# Side-chain changes in a minibinder against an SMI1/KNR4 family protein

The target was an SMI1/KNR4 family protein from Streptomycetaceae.

Target sequence: MLATDDSHQATDALVDLTPIPSDLTTLYWVISEASLADVDNGYFIHSPATVAEHFREYGPAPIDDESVALVFASDGGGHLFAIGDSGQVRKSTTASWFDDFEVAASSLQEFLEQLGRRIANQP

Starting binder sequence: SARGEMRELLRRVEAFVRRVEREVDPGNREQREVLARARVLRDRIREALEHLEGAKLEATLEVFTRVFVFFQGLWIRAKRKAQ

Folding the sequences together gives this model.
């Protein structure tokens, strides 16, 4: 069972729609998705297929500083996480694609490190 | 160097895979999933060492290092839940 085979094909479909930040492409080389429903209120890293589906429906996240920002993750409160060409990860302030996003991590690497610490610290 | 660091990461991931293999409960889906993901990471590191150089190798190392920390966290959590 290798999720990377499925995510490799879905990554191809996403590339056809929009440029993908390189760090996200690298992440998808090793993870197709993650569902962490019982870490805090829940954290979810979306598969490339899900990212593509959302991009077709809603377009890029509305982040002025980024030429293209992709929503690639969410939490149990419905907040969205987007990554753009700068590599910054931003979190929506509400459970909406159309509202403001604030910086949540300076990079995908920092986002993953924060998430890893949350996982390790669960009761 | 980036290549040296990637080889060191490979050694650490290989050791982690061996430990998880010894400890995994085959009836526990969550633990099996951590093992499967760790094996994929190990294989992707080997592939990166064979095919990547320079800036690409360095960028890949940074992401894979954080993915490894993430997998260690998943393992710790899976073991706690099984107690």
């Amino acid at each position: 069972m290798l999720a990377t085979d499925d995510s490799h094909q879905a990554t191809d479909a996403l590339v056809d729609l929009t440029p993908i930040p390189s760090d996200l492409t690298t992440l998808y080389w090793v993870i197709s998705e993650a569902s962490l429903a019982d870490v805090d209120n829940g954290y979810f890293i979306h598969s490339p297929a899900t990212v593509a589906e959302h991009f077709r429906e809603y377009g890029p996240a509305p982040i002025d500083d980024e030429s293209v920002a992709l929503v690639f993750a969410s939490d149990g409160g419905g907040h969205l996480f987007a990554i753009g060409d700068s590599g910054q990860v931003r979190k929506s302030t509400t459970a909406s694609w159309f509202d403001d996003f604030e910086v949540a991590a300076s990079s995908l690497q920092e986002f993953l490190e924060q998430l890893g610490r949350r996982i390790a610290n669960q009761p | 160097s980036a290549r040296g660091e990637m080889r060191e990461l490979l050694r650490r991931v290989e050791a982690f895979v061996r430990r998880v293999e010894r400890e995994v409960d085959p009836g526990n889906r969550e633990q099996r999933e951590v093992l499967a993901r760790a094996r994929v990471l190990r294989d992707r590191i080997r592939e990166a060492l064979e095919h990547l150089e320079g800036a690409k190798l360095e960028a890949t190392l940074e992401v894979f290092t954080r993915v490894f920390v993430f997998f260690q966290g998943l393992w710790i959590r899976a073991k706690r839940k099984a107690q």

All structures and effects on binding came from a prediction model's assessment of the interface, and none was measured.

1. R66D, in helix 3 of the binder, was computed to be unfavorable relative to the starting design, which remained the reference (the best design so far). R66 had lain against target Q109 and L112 and formed a salt bridge with target E113. Aspartate touched the same residues but brought its negative charge close to that of E113, so repulsion was a likely cause.

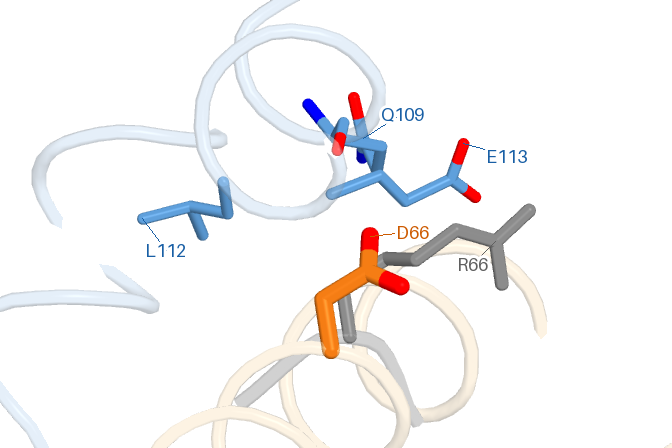
R66D beside target Q109, L112 and E113, with the old side chain in gray, the new one in orange and target residues in blue. The close-ups each come from a single predicted structure, whose polar contacts are dashed; some don't hold up in repeat predictions, and the text doesn't count them.

2. R37A, in helix 2, came out far ahead in the prediction and became the reference. Arginine had hydrogen-bonded to the backbone of target E33, whereas alanine rested against target L2. The binder's own E33 gained a hydrogen bond to the L2 backbone, and binder V40 and F71 gained contact with target V30. The small side chain probably let the target's N-terminal strand settle against helix 2.

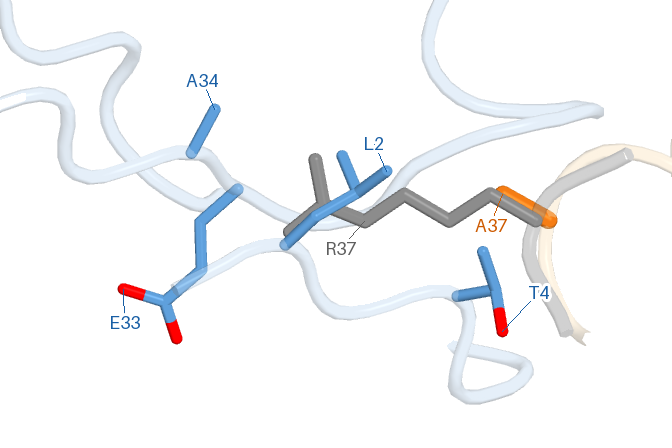
R37A with target L2, T4, E33 and A34.

3. R80K, near the end of helix 3, left predicted binding about the same and was not kept. A hydrogen bond to the backbone of target A120 gave way to one with the backbone of target Q122. Both side chains are long, flexible and positively charged, and either seemed able to reach the target's C-terminal backbone.

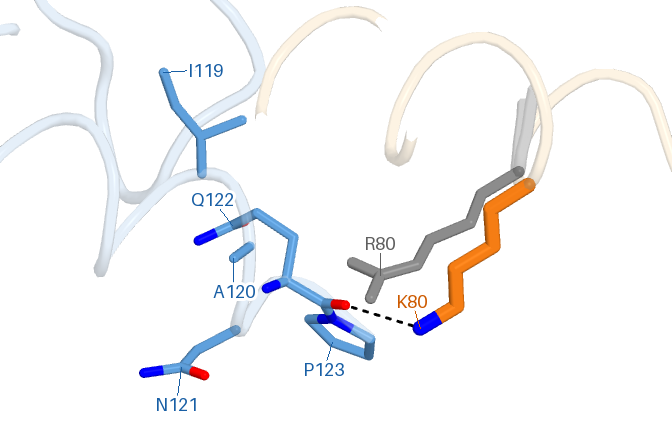
R80K near the target stretch from I119 to P123.

4. The helix 3 mutant R66I was predicted to bind far more weakly than the reference. Arginine had contacted target Q109, L112 and E113, but the mutant could not be placed reliably on the target, so its contacts were unknown. A rigid, β-branched side chain may have fitted poorly at this partly polar site.

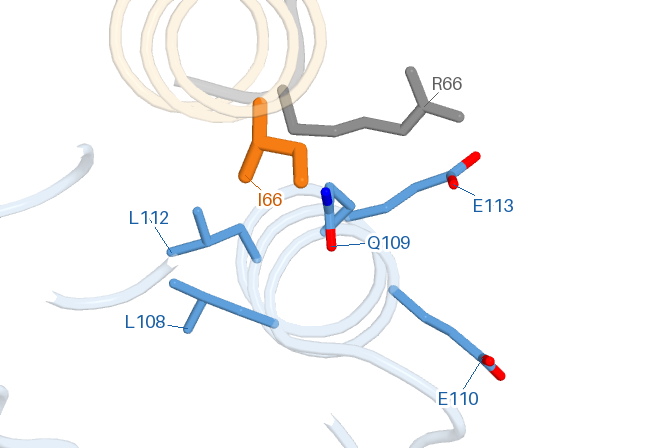
R66I overlaid on the earlier design's pose, with target L108, Q109, E110, L112 and E113.

5. For R44W in helix 2 together with V67M in helix 3, the predicted effect was strongly negative. In the reference, R44 lay along target W29 and V30 and hydrogen-bonded to the W29 backbone, while V67 only grazed target L27, V30 and L112. The mutant's position on the target was uncertain. Added bulk or the loss of arginine's hydrogen bond could have mattered, but the two changes could not be judged separately.

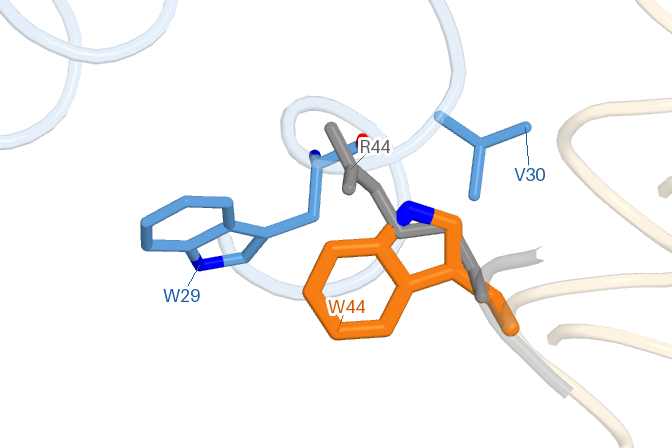
R44W beside target W29 and V30.

6. V63R, in helix 3, came out far behind in the prediction. Valine had sat among target D23, T26 and Q109. Arginine kept these neighbors, adding hydrogen bonds to target S22 and T26 and a salt bridge with D23, but binder R66 lost contact with target L112. The new polar bonds apparently did not repay the cost of fitting a long, charged group where a compact hydrophobic one had been.

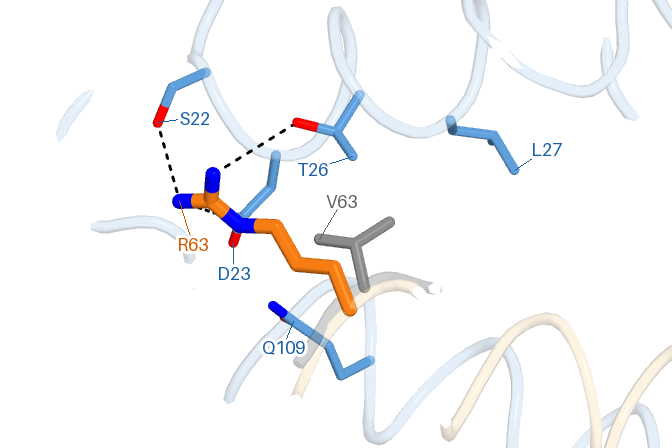
V63R among target S22, D23, T26, L27 and Q109.

7. V63S was computed to be highly unfavorable. Serine still touched target T26 and hydrogen-bonded to target Q109, but no longer reached target D23, and binder R66 again parted from target L112. Since both a small and a large polar residue had fared badly, the position seemed to depend on valine's nonpolar surface and shape.

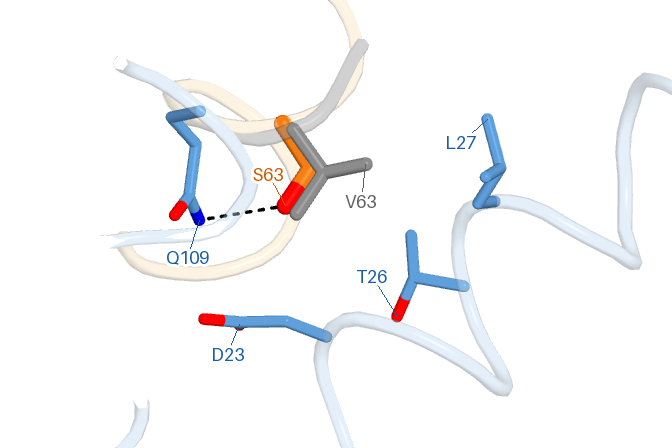
V63S with target D23, T26, L27 and Q109.

8. Combining R44N in helix 2 with F64H in helix 3 gave a mutant predicted to bind much more weakly. Both original residues had covered target W29 and V30, with F64 also meeting target T26. No dependable arrangement of the mutant complex emerged. Two smaller, polar side chains may have covered this hydrophobic patch poorly, although neither change could be blamed individually.

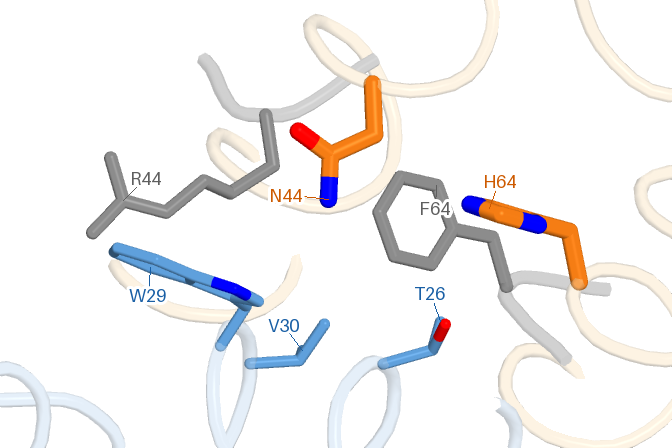
R44N and F64H near target T26, W29 and V30.

9. The predicted effect of V67T, in helix 3, was neutral, and the reference kept valine. Where valine had made only glancing contact with target L27, V30 and L112, threonine rested on V30, and binder V63 gained contact with target L27. The two side chains have nearly the same shape, which probably explained why the hydroxyl group was tolerated.

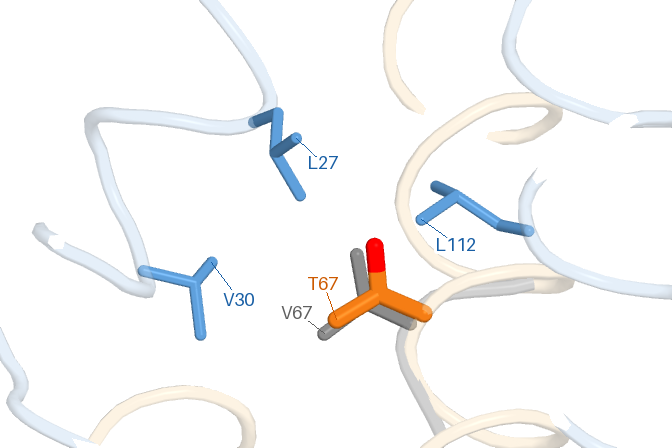
V67T with target L27, V30 and L112.

10. A37F in helix 2, paired with F64Y in helix 3, fell far behind the reference in the prediction. F37 still met target L2, but binder E33 lost its contact with target M1 and its hydrogen bond to the L2 backbone, and binder F71 also parted from L2. Y64 retained target T26 and V30 while losing W29. Both sites were thus disturbed, and either change might have accounted for the decline.

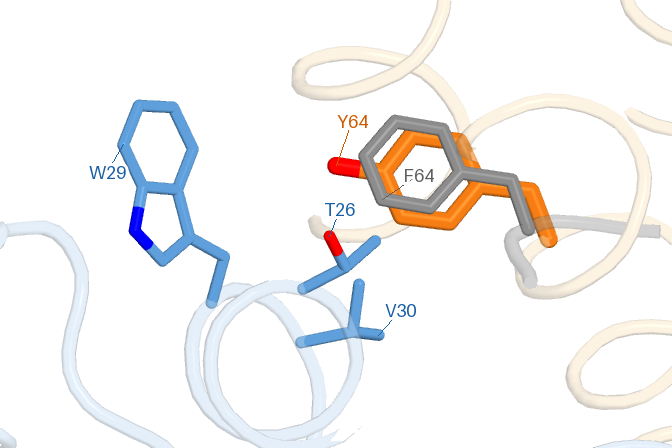
F64Y beside target T26, W29 and V30.

11. Together, the helix 3 changes R66E and F70Y were computed to be strongly unfavorable. Glutamate replaced the salt bridge to target E113 with a close approach of like charges, as aspartate had. Y70 kept phenylalanine's contacts with target L36, L115 and I119 and added I31, while binder E62 gained contact with target Q109. Charge repulsion and a hydroxyl group in hydrophobic surroundings were both plausible costs, but their shares were unknown.

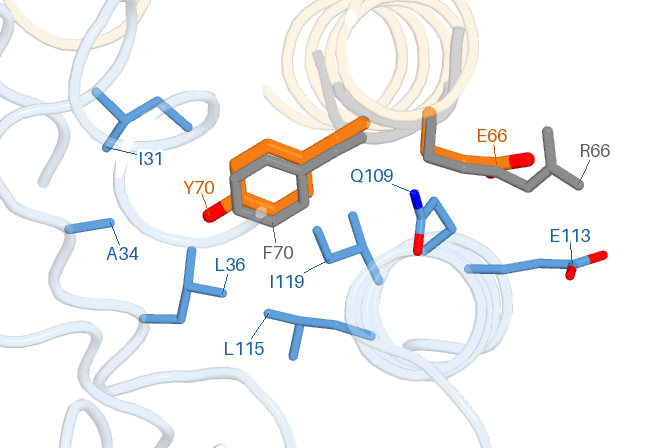
R66E and F70Y with target I31, L36, Q109, E113, L115 and I119.

12. A48W, in helix 2, had a large negative effect on predicted binding. Neither alanine nor tryptophan made consistent contact with the target, so the contacts did not explain the result. One possibility was that the bulky ring disturbed the fit between the binder's own helices.

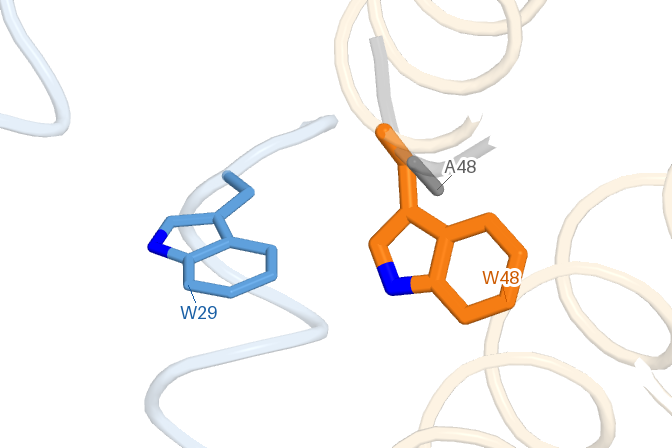
A48W shown with target W29.

13. The A37L mutant was predicted to bind more weakly. Leucine touched target L2 as alanine had, but binder E33 lost its hydrogen bond to the L2 backbone and binder F71 lost contact with L2. The same losses had appeared in the mutant carrying A37F, supporting the inference that a larger residue here crowded the target's N-terminal strand.

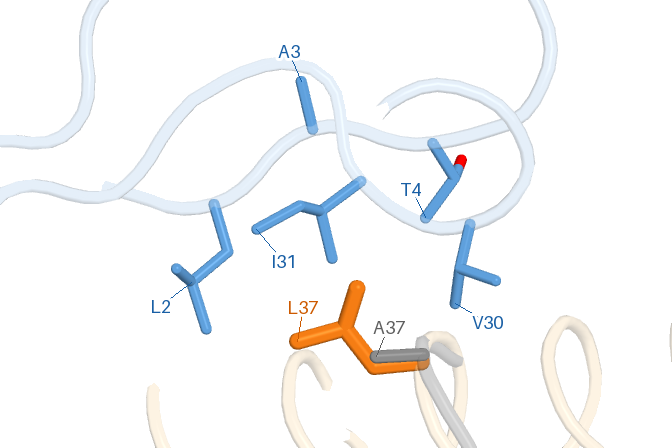
A37L among target L2, A3, T4, V30 and I31.

14. R77H and R80K, both in helix 3, were computed to be favorable as a pair, and this mutant became the reference. R77 had formed a salt bridge with target D38 and touched target V39 and I119. Histidine instead hydrogen-bonded to D38 and lay against target I119 and Q122. K80 bonded to the backbone of target Q122 as well as that of A120, arginine's partner. Because R80K alone had been neutral, the gain probably required histidine, whose compact ring can offer both a hydrogen bond and a flat packing surface.

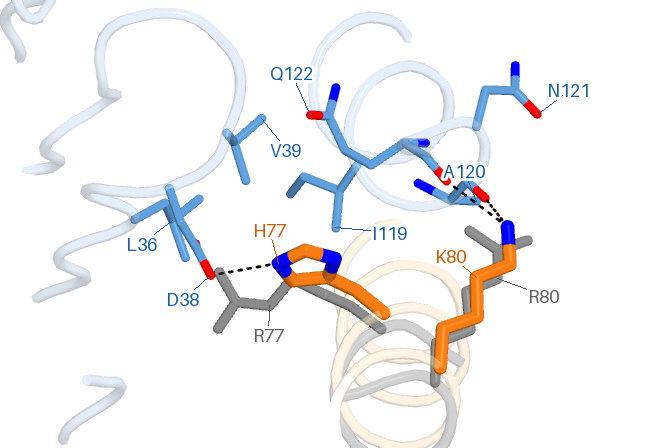
R77H and R80K with target D38, V39, I119, A120 and Q122.

15. E62Y, in helix 3, came out level in the prediction and was not carried forward. Glutamate had rested against target Q109, which tyrosine only brushed. Elsewhere, binder R44 and E47 lost their hydrogen bonds to target H8, suggesting that neither these bonds nor close contact between position 62 and Q109 contributed much.

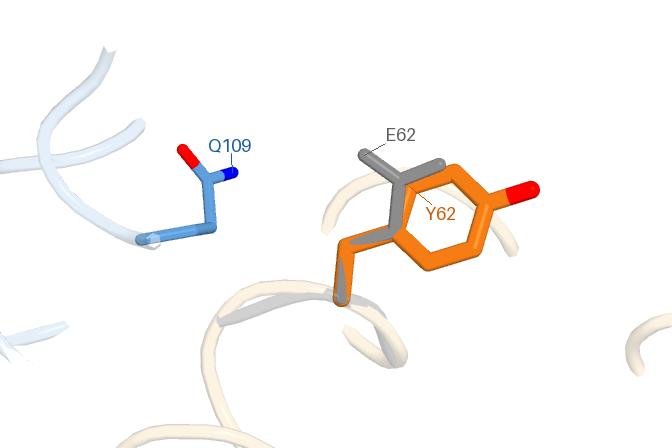
E62Y beside target Q109.

16. With R44Y, in helix 2, the binder was predicted to bind far more weakly. In the current reference, arginine hydrogen-bonded to target H8 and to the backbone of target D5, D6 and W29. Tyrosine preserved the packing against target W29 and V30 but made none of those bonds. Binder V40 also lost contact with target T4, and binder E47 its bond to H8. This single change suggested that the site needed arginine's reach and hydrogen-bond donors in addition to nonpolar cover.

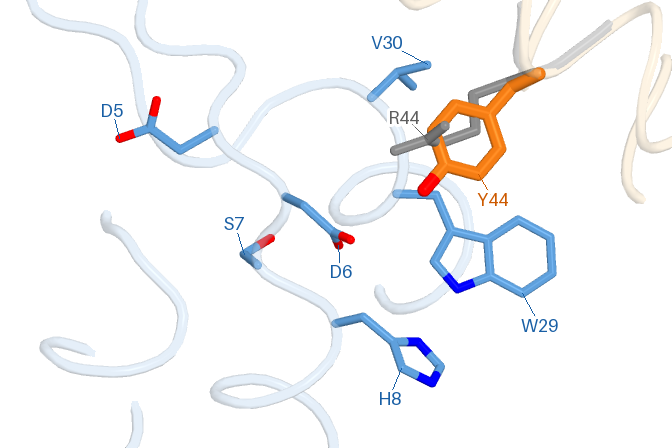
R44Y with target D5, D6, S7, H8, W29 and V30.

17. The predicted effect of R66G was positive, making this mutant the new reference. Glycine gave up the salt bridge with target E113 and scarcely touched that residue, Q109 or L112. Binder V63, however, exchanged target Q109 for the hydrophobic L27 and L108, and binder V69 reached E113. Although glycine usually destabilizes a helix, removing the side chain may have let helix 3 seat more snugly. The salt bridge thus appeared dispensable, and the earlier changes here had more likely suffered from the charge or shape they introduced.

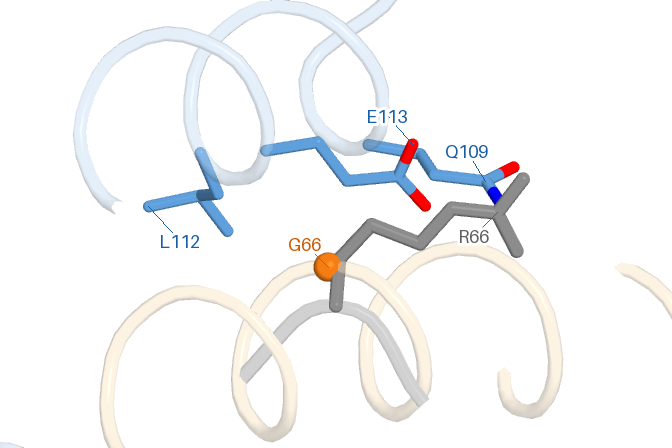
R66G near target Q109, L112 and E113.

18. E62R made no appreciable difference to computed binding, and the reference stood. Arginine lay against target Q109 just as glutamate had. With acidic, aromatic and basic residues all performing similarly, position 62 appeared to be a tolerant site at the edge of the interface.

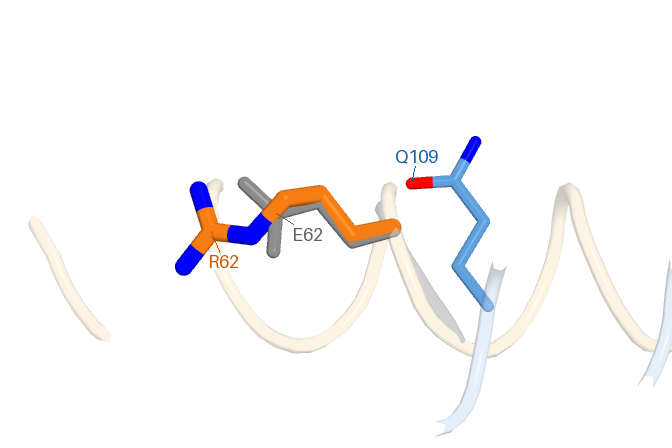
E62R with target Q109.

19. K80R, which restored the starting residue, was computed to be neutral, so lysine stayed. Both side chains hydrogen-bonded to the backbone of target A120 and Q122. Their equivalence in the presence of binder H77 strengthened the inference that R77H had supplied the gain in mutant 14.

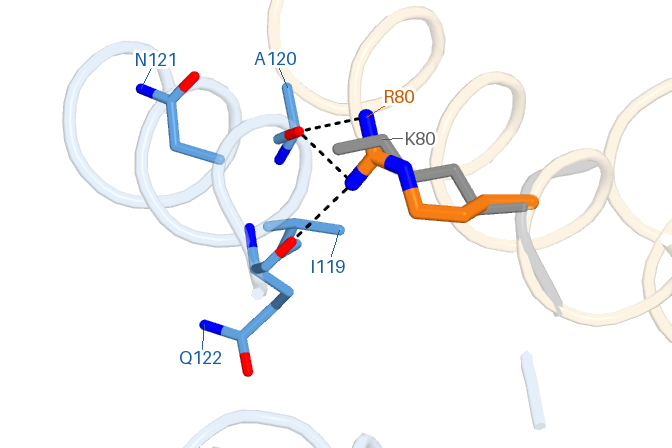
K80R beside target I119, A120, N121 and Q122.

The best design overall was mutant 17, which carried R37A, R66G, R77H and R80K. It was predicted to bind far more tightly than the starting design, and its interface was modelled with confidence.

Final binder sequence: SARGEMRELLRRVEAFVRRVEREVDPGNREQREVLAAARVLRDRIREALEHLEGAKLEATLEVFTGVFVFFQGLWIHAKKKAQ

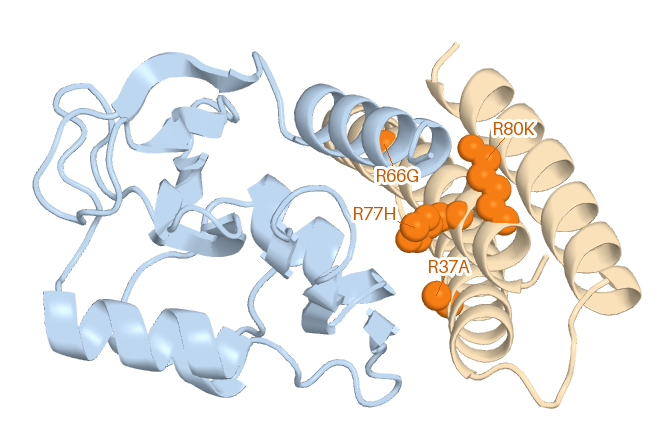
The whole final complex, with the target in pale blue, the binder in pale orange and the side chains that differ from the start as orange spheres.

Against this target, the predictions favored a closely fitted hydrophobic face on binder helices 2 and 3. Binder V63 sat among target D23, T26, L27 and L108, where compact, nonpolar valine did far better than serine or arginine. Binder F64 covered target T26, W29 and V30, and binder F70 met target L36, I45, L115 and I119. The case for phenylalanine at these two positions was less direct, because each was replaced only in double mutants. Binder V40, L41, F71 and L74 extended the face but were never varied, and position 67 accepted valine or threonine.

Around that face, the predictions favored very small residues at two binder positions: alanine at 37, beside target L2, and glycine at 66, opposite target L112 and E113. The preferred polar residues were arginine at 44, bonded to the backbone of target W29, and histidine at 77, bonded to target D38, which also formed a salt bridge with binder K81. Lysine and arginine served equally at 80, and position 62 was permissive. The changes to avoid, by these predictions, were larger residues at 37, tryptophan at 48, polar residues at 63, acidic residues or isoleucine at 66, and replacement of R44.